User: The target is Nitrogen permease regulator 2 from Rhizopus, possibly a single domain of it.

Target sequence: MEFHGFPRIHSIFYAVFDIIKGTVVKHQVPEGSITPQTHNSSCISETDPQHGKTLIDFEAISEYIIPKKQLYKRLVTLCTNGYKVMGCPVVLNDHERYRHFRNEFRFNLCFVFEQDAETSSYEAVVRKLSRVLEGLEV

Starting nanobody, numbered sequentially along the chain: QVQLQESGGGLVQAGGSLRLSCAASGSNFSKLTMGWYRQAPGKQRELVAVIQDGDTKYADSVKGRFTISRDNAKNTVYLQMDSLRPEDTAVYYCNAEKLDFLPIEYWGQGTQVTVSS

A model of the two together, with the target as the first chain:
């Protein structure tokens, strides 16, 4: 479909660290592409056998999407299940001035492509969007 | 805009109990994540308990002794504190969080809890 330096985006998802539930997908487009529901569903929602339409196993990569260590503000690209996931994880904290130490907020706006897609043209966009989201906290 | 008002703090003997209340105004209370944090002198503010959609989480130091609950009809969150210890002495703060893309957090002014030996 798209060939000329801007490959098709199969999904966009926004992952956050939830204080109770840990790393979750807060928003996703299309809905159901990454997890069966936008916000982590309970186990009782049992995926229909047809919910195997998720593009990736989010739980398997969640620690790379919202890392515990110093990958923040660095572009992360990983491949899983025949797809390539790109994002720039962000941590926000203002423990000295505004929100105290409990206001650490970790998030990542991620883009999903076919594994073999040439995605270098999106790197600047992903970095820019992450910086824009980081700046909205001001 | 959410406004939060804590109450129920005071002086209590070790082994005693207190119930803190936090009344919220101005927002759709049932959609907020509500929590209690505390700050002892010379220490960083720390999470005590949080409640979201009936799910709760507690700091290890208060598990089994403290219970967070909410009453959506009264727009109020509570912290029942039992078996209090001198190390629980702190200013306790109510917190509300509304998360769409980025968090918006609201804080109360705090209520002092002092546990004497």
């Amino acid at each position: 479909m798209e060939f000329h330096g801007f490959p098709r985006i199969h999904s966009i998802f926004y992952a956050v660290f939830d204080i109770i539930k840990g790393t979750v997908v807060k928003h996703q487009v299309p809905e159901g592409s990454i997890t069966p529901q936008t916000h982590n569903s309970s186990c009782i929602s049992e995926t229909d056998p047809q919910h195997g339409k998720t593009l990736i196993d989010f739980e398997a990569i969640s620690e790379y999407i919202i890392p515990k260590k110093q990958l923040y503000k660095r572009l992360v690209t990983l491949c899983t299940n025949g797809y390539k996931v790109m994002g720039c994880p962000v941590v926000l904290n203002d423990h000295e001035r505004y929100r105290h130490f409990r206001n650490e907020f970790r998030f990542n706006l991620c883009f999903v492509f076919e594994q073999d897609a040439e995605t270098s043209s999106y790197e600047a966009v992903v970095r820019k969007l992450s910086r824009v989201l980081e700046g909205l906290e001001v | 805009q959410v406004q939060l008002q804590e109450s129920g703090g005071g002086l209590v003997q070790a082994g005693g109990s207190l119930r803190l209340s936090c009344a919220a105004s101005g927002s759709n209370f049932s959609k907020l994540t509500m929590g209690w944090y505390r700050q002892a002198p010379g220490k960083q503010r720390e999470l005590v308990a949080v409640i979201q959609d009936g799910d709760t989480k507690y700091a290890d130091s208060v598990k089994g002794r403290f219970t967070i609950s909410r009453d959506n009809a009264k727009n109020t969150v509570y912290l029942q504190m039992d078996s209090l210890r001198p190390e629980d002495t702190a200013v306790y703060y109510c917190n509300a969080e509304k998360l769409d893309f980025l968090p918006i957090e609201y804080w109360g002014q705090g209520t002092q809890v002092t546990v004497s030996s």

Reply: All structures and binding effects here are computational predictions, with no experimental measurements behind them.

User: The first step is G54R, in the binder's CDR2. What does it do?

Reply: It is predicted to be tolerated, with no clear change. Neither glycine nor arginine keeps a steady contact with the target, so the added charge appears to have no partner. The starting design remains the incumbent, the best so far.

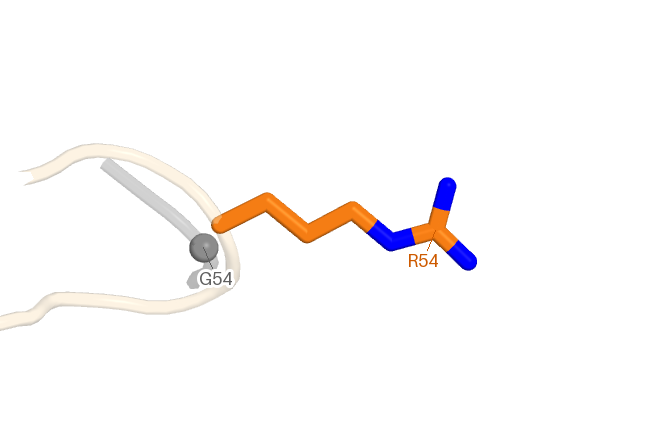
G54R, with no target residue close enough to draw; close-ups show old side chains in gray, new ones in orange and target residues in blue. Here and below, any dashes link polar atoms that lie close in one sampled model; only those that persist from model to model count as bonds in the text.

User: What about F101W, in CDR3?

Reply: This is predicted to stabilize the complex, and it becomes the incumbent. Like phenylalanine, tryptophan lies against the target's Y14 and H27 and hydrogen-bonds to Y14 through its backbone. Its broader ring probably covers that aromatic patch better, although the binder's L99 loses its packing against target K26.

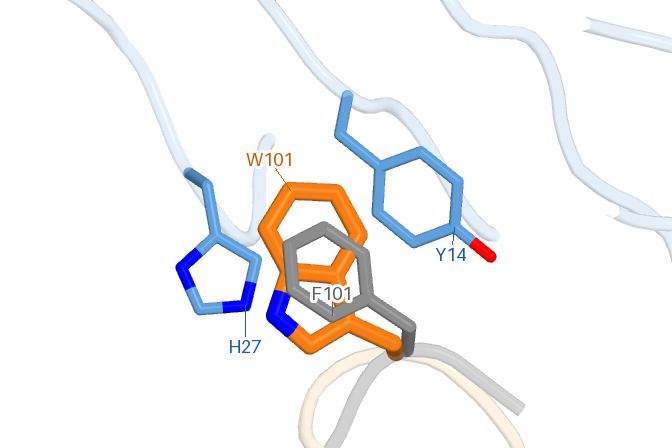
F101W with target residues Y14 and H27.

User: What if W101F is combined with P103Y, also in CDR3?

Reply: The pair is predicted to bind more weakly, so the incumbent stays. Where proline touched only the target's F105, tyrosine adds packing with Y98 and R102 and backbone hydrogen bonds to R97 and E137. However, the binder's F101 lacks the backbone bond to target Y14, and its L102 leaves target F105 and E137. Giving up tryptophan may explain the loss, but the tyrosine's effect is not isolated.

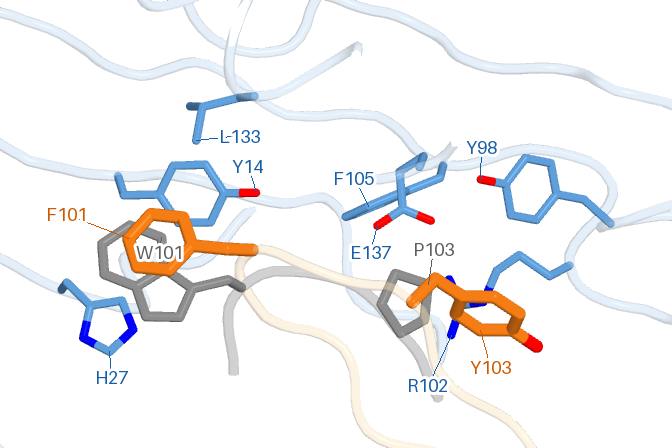
W101F and P103Y with target residues including Y14, H27, Y98, R102 and F105.

User: How does V50I fare in CDR2?

Reply: The predicted effect is neutral, and it is not kept. Valine rests against the target's I20, and the longer isoleucine also reaches I19. Both suit this hydrophobic loop, but the extra reach brings no evident benefit.

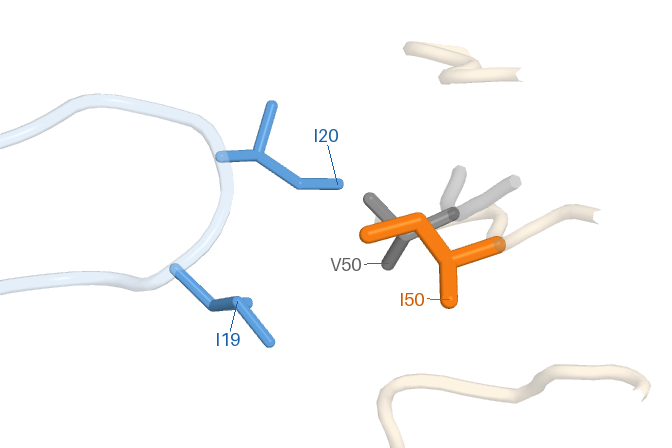
V50I with target residues I19 and I20.

User: And L99I with P103M, both in CDR3?

Reply: Together they give a predicted gain and form the new incumbent. The binder's I99 keeps leucine's backbone bond to target K26 and its contact with F105, while adding packing against V16 and K26. Its M103 extends proline's contact with target F105 to R102 and N103, and bonds through its backbone to R102 and E137. Replacing proline frees a backbone NH and supplies a flexible side chain, which may help, though the mutations are not separated here.

Elsewhere, the binder's Y37 gains a hydrogen bond to target N103, while its E97 loses a salt bridge with target R102.

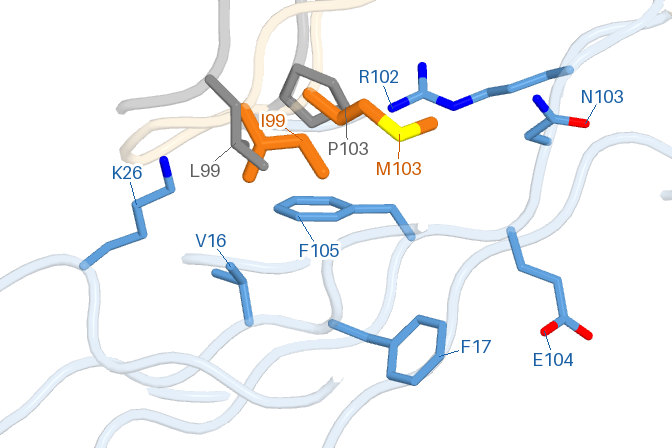
L99I and P103M with target residues including V16, K26, R102, N103 and F105.

User: What happens with K98R, I99L and W101F in CDR3?

Reply: They are predicted to destabilize the complex severely, and are discarded. The binder's K98 had no steady contact, but I99 sat against target V16, K26 and F105, and W101 had a side-chain hydrogen bond to target H27 that phenylalanine cannot make. No reliable binding pose emerges, so the new contacts are unknown and the cause is uncertain.

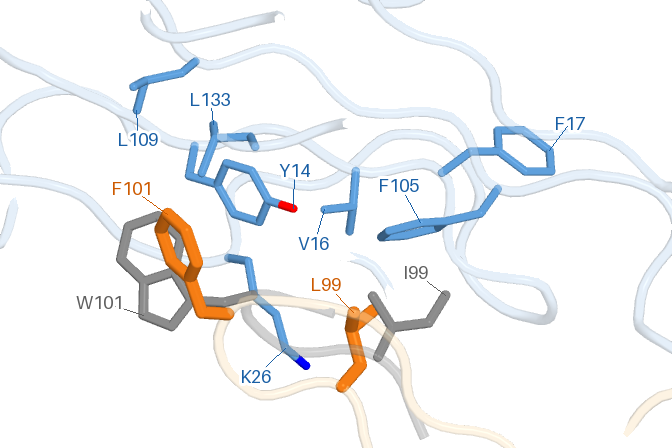
I99L and W101F with target residues including Y14, V16, K26 and F105.

User: Next is V50W in CDR2, with W101E and L102R in CDR3.

Reply: The result is a large predicted loss, and the incumbent stands. The binder's V50 lay against target I19 and I20, W101 against Y14 and H27, and L102 against L136 and E137. Adding bulk at the first site and charge at the others plausibly spoils that packing, but the variant's placement is too uncertain to tell.

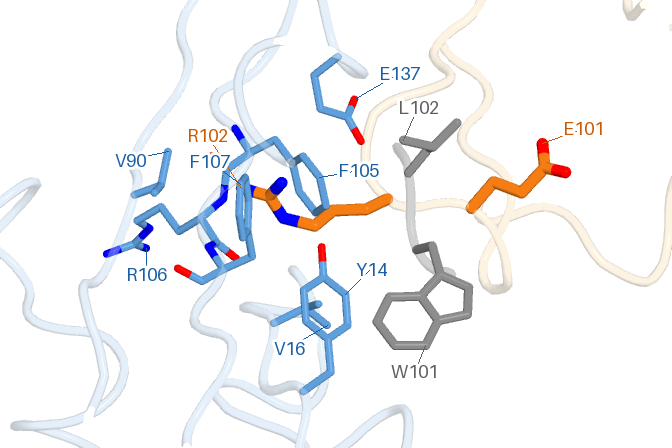
W101E and L102R overlaid on the incumbent's pose, with target residues including Y14, V16, F105 and E137.

User: What does E97V do by itself in CDR3?

Reply: It is predicted to be tolerated, without a gain, so it is not adopted. Glutamate only grazes the target's I19 and N103, and valine makes no steady contact. The binder's Q52 also loses its hydrogen bond to target D18, and both Q52 and D55 come off target I20, suggesting that these contacts are dispensable.

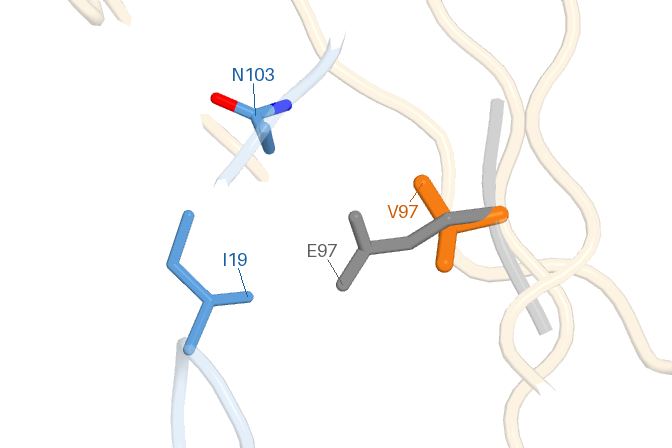
E97V with target residues I19 and N103.

User: How about Q52Y in CDR2, plus D100Q and W101Y in CDR3?

Reply: This set is predicted to be highly damaging and is dropped. The binder's Q52 was hydrogen-bonded to target D18, and both D100 and W101 to target H27. Changing those neighbours together may disturb the hold on the histidine, but without a trustworthy pose that remains a guess.

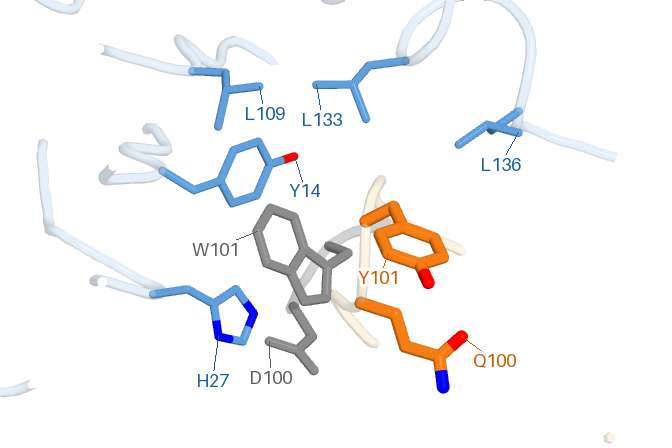
D100Q and W101Y with target residues including Y14, H27 and L133.

User: And D55F in CDR2, with I99Y and M103L in CDR3?

Reply: The variant is predicted to bind far more weakly, leaving the incumbent in place. The binder's D55 touched target I20, while I99 and M103 both met target F105. Tyrosine may be too bulky there, or branched leucine may fit less well than methionine. The complex cannot be modelled confidently enough to blame any one mutation.

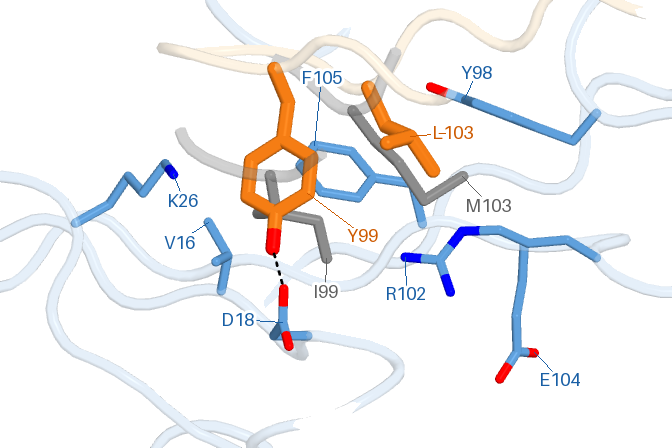
I99Y and M103L with target residues including V16, K26, R102 and F105.

User: What comes of I51V, in CDR2?

Reply: No real change is predicted, and it is not carried forward. Isoleucine only brushes the target's I20, and the shorter valine has no lasting contact, so this position seems peripheral. The binder's M103 also stops packing against target R102, at no apparent cost.

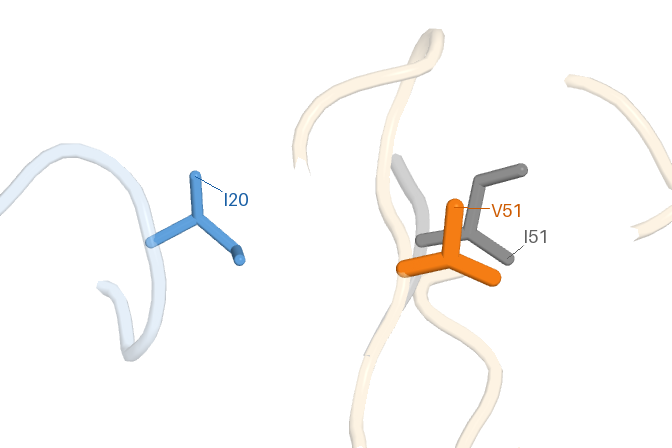
I51V with target residue I20.

User: What about E97Q, W101T and M103V, all in CDR3?

Reply: They are predicted to destabilize the complex greatly, so none is kept, and no dependable pose is found. The binder's E97 was marginal, but W101 covered target Y14 and H27, and M103 spanned target R102, N103 and F105. Short, branched threonine and valine probably cannot cover those surfaces.

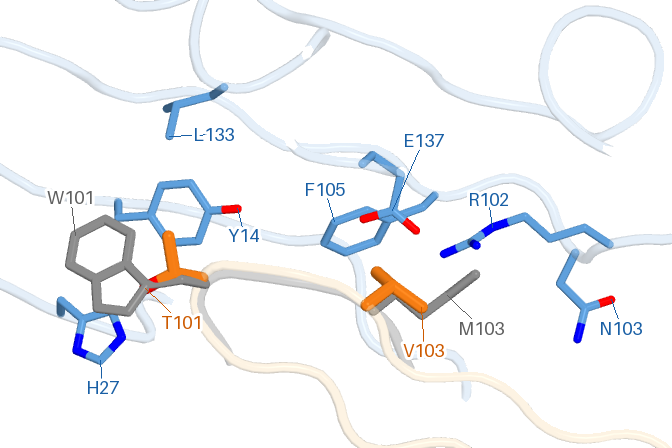
W101T and M103V with target residues including Y14, H27, R102, N103 and F105.

User: How does V50A in CDR2 do alongside E97V and L102I in CDR3?

Reply: The combination is predicted to be advantageous, and all three mutations enter the incumbent. The binder's A50 keeps target I20 but lets go of I19, its I102 keeps target L136 but leaves E137, and its V97 has no steady contact. As with E97V alone, the binder's Q52 and D55 disengage.

Since E97V alone was neutral, the gain presumably involves V50A, L102I or the combination. The contacts only diminish, so they do not explain it.

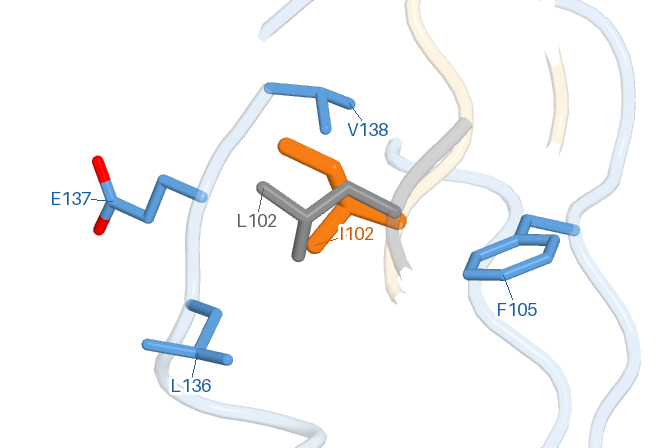
L102I with target residues F105, L136, E137 and V138.

User: What do I99L and E105Y do in CDR3?

Reply: A large loss is predicted, and the incumbent is unchanged. Leucine keeps isoleucine's packing against target V16, K26 and F105, but lacks the backbone bond to K26. The binder's E105 hydrogen-bonded to both the side chain and backbone of target N103, whereas tyrosine only packs there and bonds to the backbone of target E104.

The binder's Y37 also leaves target N103, and its W101 loses the bond to target H27. A new salt bridge from binder D55 to target K21 does not appear to compensate. Disrupting the polar network around N103 is a plausible cause.

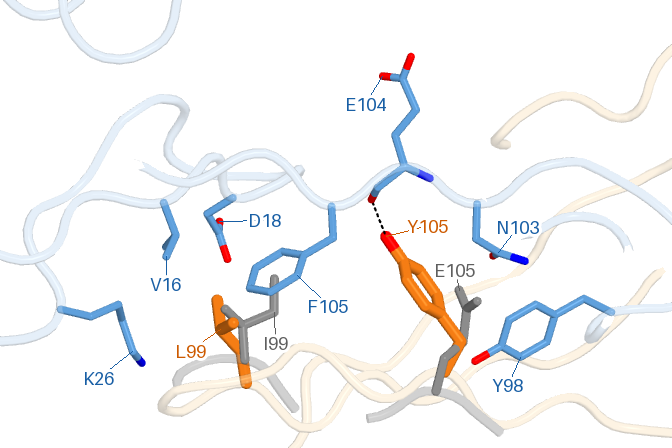
I99L and E105Y with target residues including V16, K26, N103, E104 and F105.

User: And M103R alone?

Reply: It is predicted to bind more weakly and is set aside. Arginine keeps the contact with target F105 and the backbone bond to R102, and adds a backbone bond to E137, but gives up methionine's packing against R102 and N103. The binder's W101 also loses its bond to target H27. An uncharged chain probably sits more comfortably beside the target's positive R102.

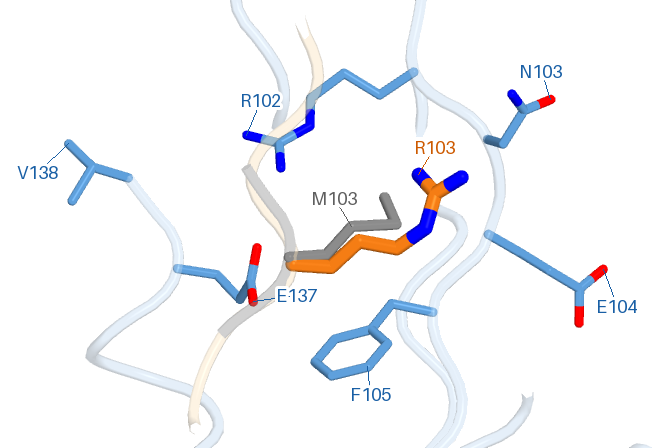
M103R with target residues including R102, N103, F105 and E137.

User: What does I99L do on its own?

Reply: It is predicted to be tolerated, leaving the incumbent as it is. Leucine retains the packing against target V16, K26 and F105 and the backbone bond to K26, and also touches D18. Either aliphatic side chain seems to fit. That points to E105Y as the main source of the loss when they were paired, and hints that P103M drove the earlier gain with L99I.

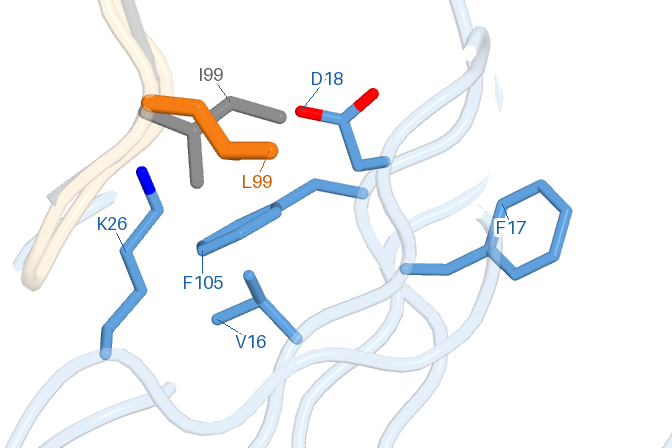
I99L with target residues V16, F17, D18, K26 and F105.

User: How do N95Q and W101Y fare in CDR3?

Reply: They are predicted to be very damaging and are not retained. Glutamine, like asparagine, only skims the target's N103. Tyrosine preserves the packing against target Y14 and H27 and the backbone bond to Y14, but lacks tryptophan's hydrogen bond to H27. The binder's W107 also loses its bond to the backbone of target F101. Removing W101 is a likely contributor, though N95Q cannot be excluded.

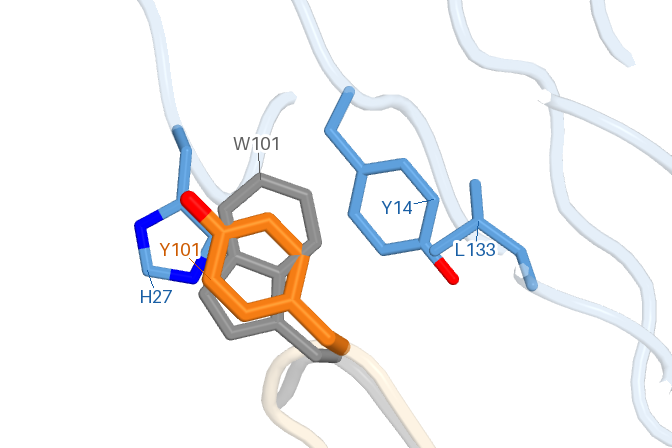
W101Y with target residues Y14, H27 and L133.

User: Which design is best overall?

Reply: The incumbent carrying V50A, E97V, L99I, F101W, L102I and P103M. It is predicted to bind far more tightly than the start, with a confidently modelled interface.

Final sequence: QVQLQESGGGLVQAGGSLRLSCAASGSNFSKLTMGWYRQAPGKQRELVAAIQDGDTKYADSVKGRFTISRDNAKNTVYLQMDSLRPEDTAVYYCNAVKIDWIMIEYWGQGTQVTVSS

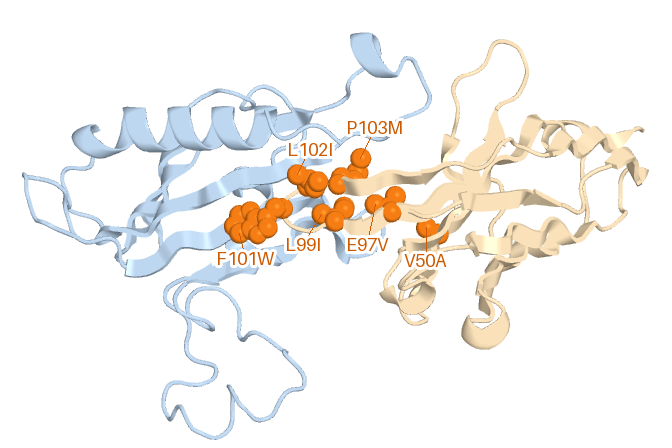
The final complex, with the target in pale blue, the binder in pale orange and side chains that differ from the start as orange spheres.

User: What does this target want from a binder?

Reply: The predictions favor an interface centred on CDR3. Tryptophan at binder position 101 covers target Y14 and H27 and hydrogen-bonds to H27, as does the neighbouring D100. Position 99 takes isoleucine or leucine against target V16, K26 and F105. Position 102 suits an aliphatic residue beside target L136, and position 103 favors flexible, uncharged methionine across target R102, N103 and F105.

Around that core, the binder's E105 and Y37 hydrogen-bond to target N103, and its framework R45 and W107 lie against target F101. The target's I19 and I20 are met by the binder's T33, L47, K57 and a small or aliphatic residue at position 50. The mutations tried singly at binder positions 51, 54 and 97 make little predicted difference.

The predictions argue against arginine at binder position 103, tyrosine in place of E105, and replacing W101. Every variant that gave up that tryptophan fared worse, although each carried other mutations too.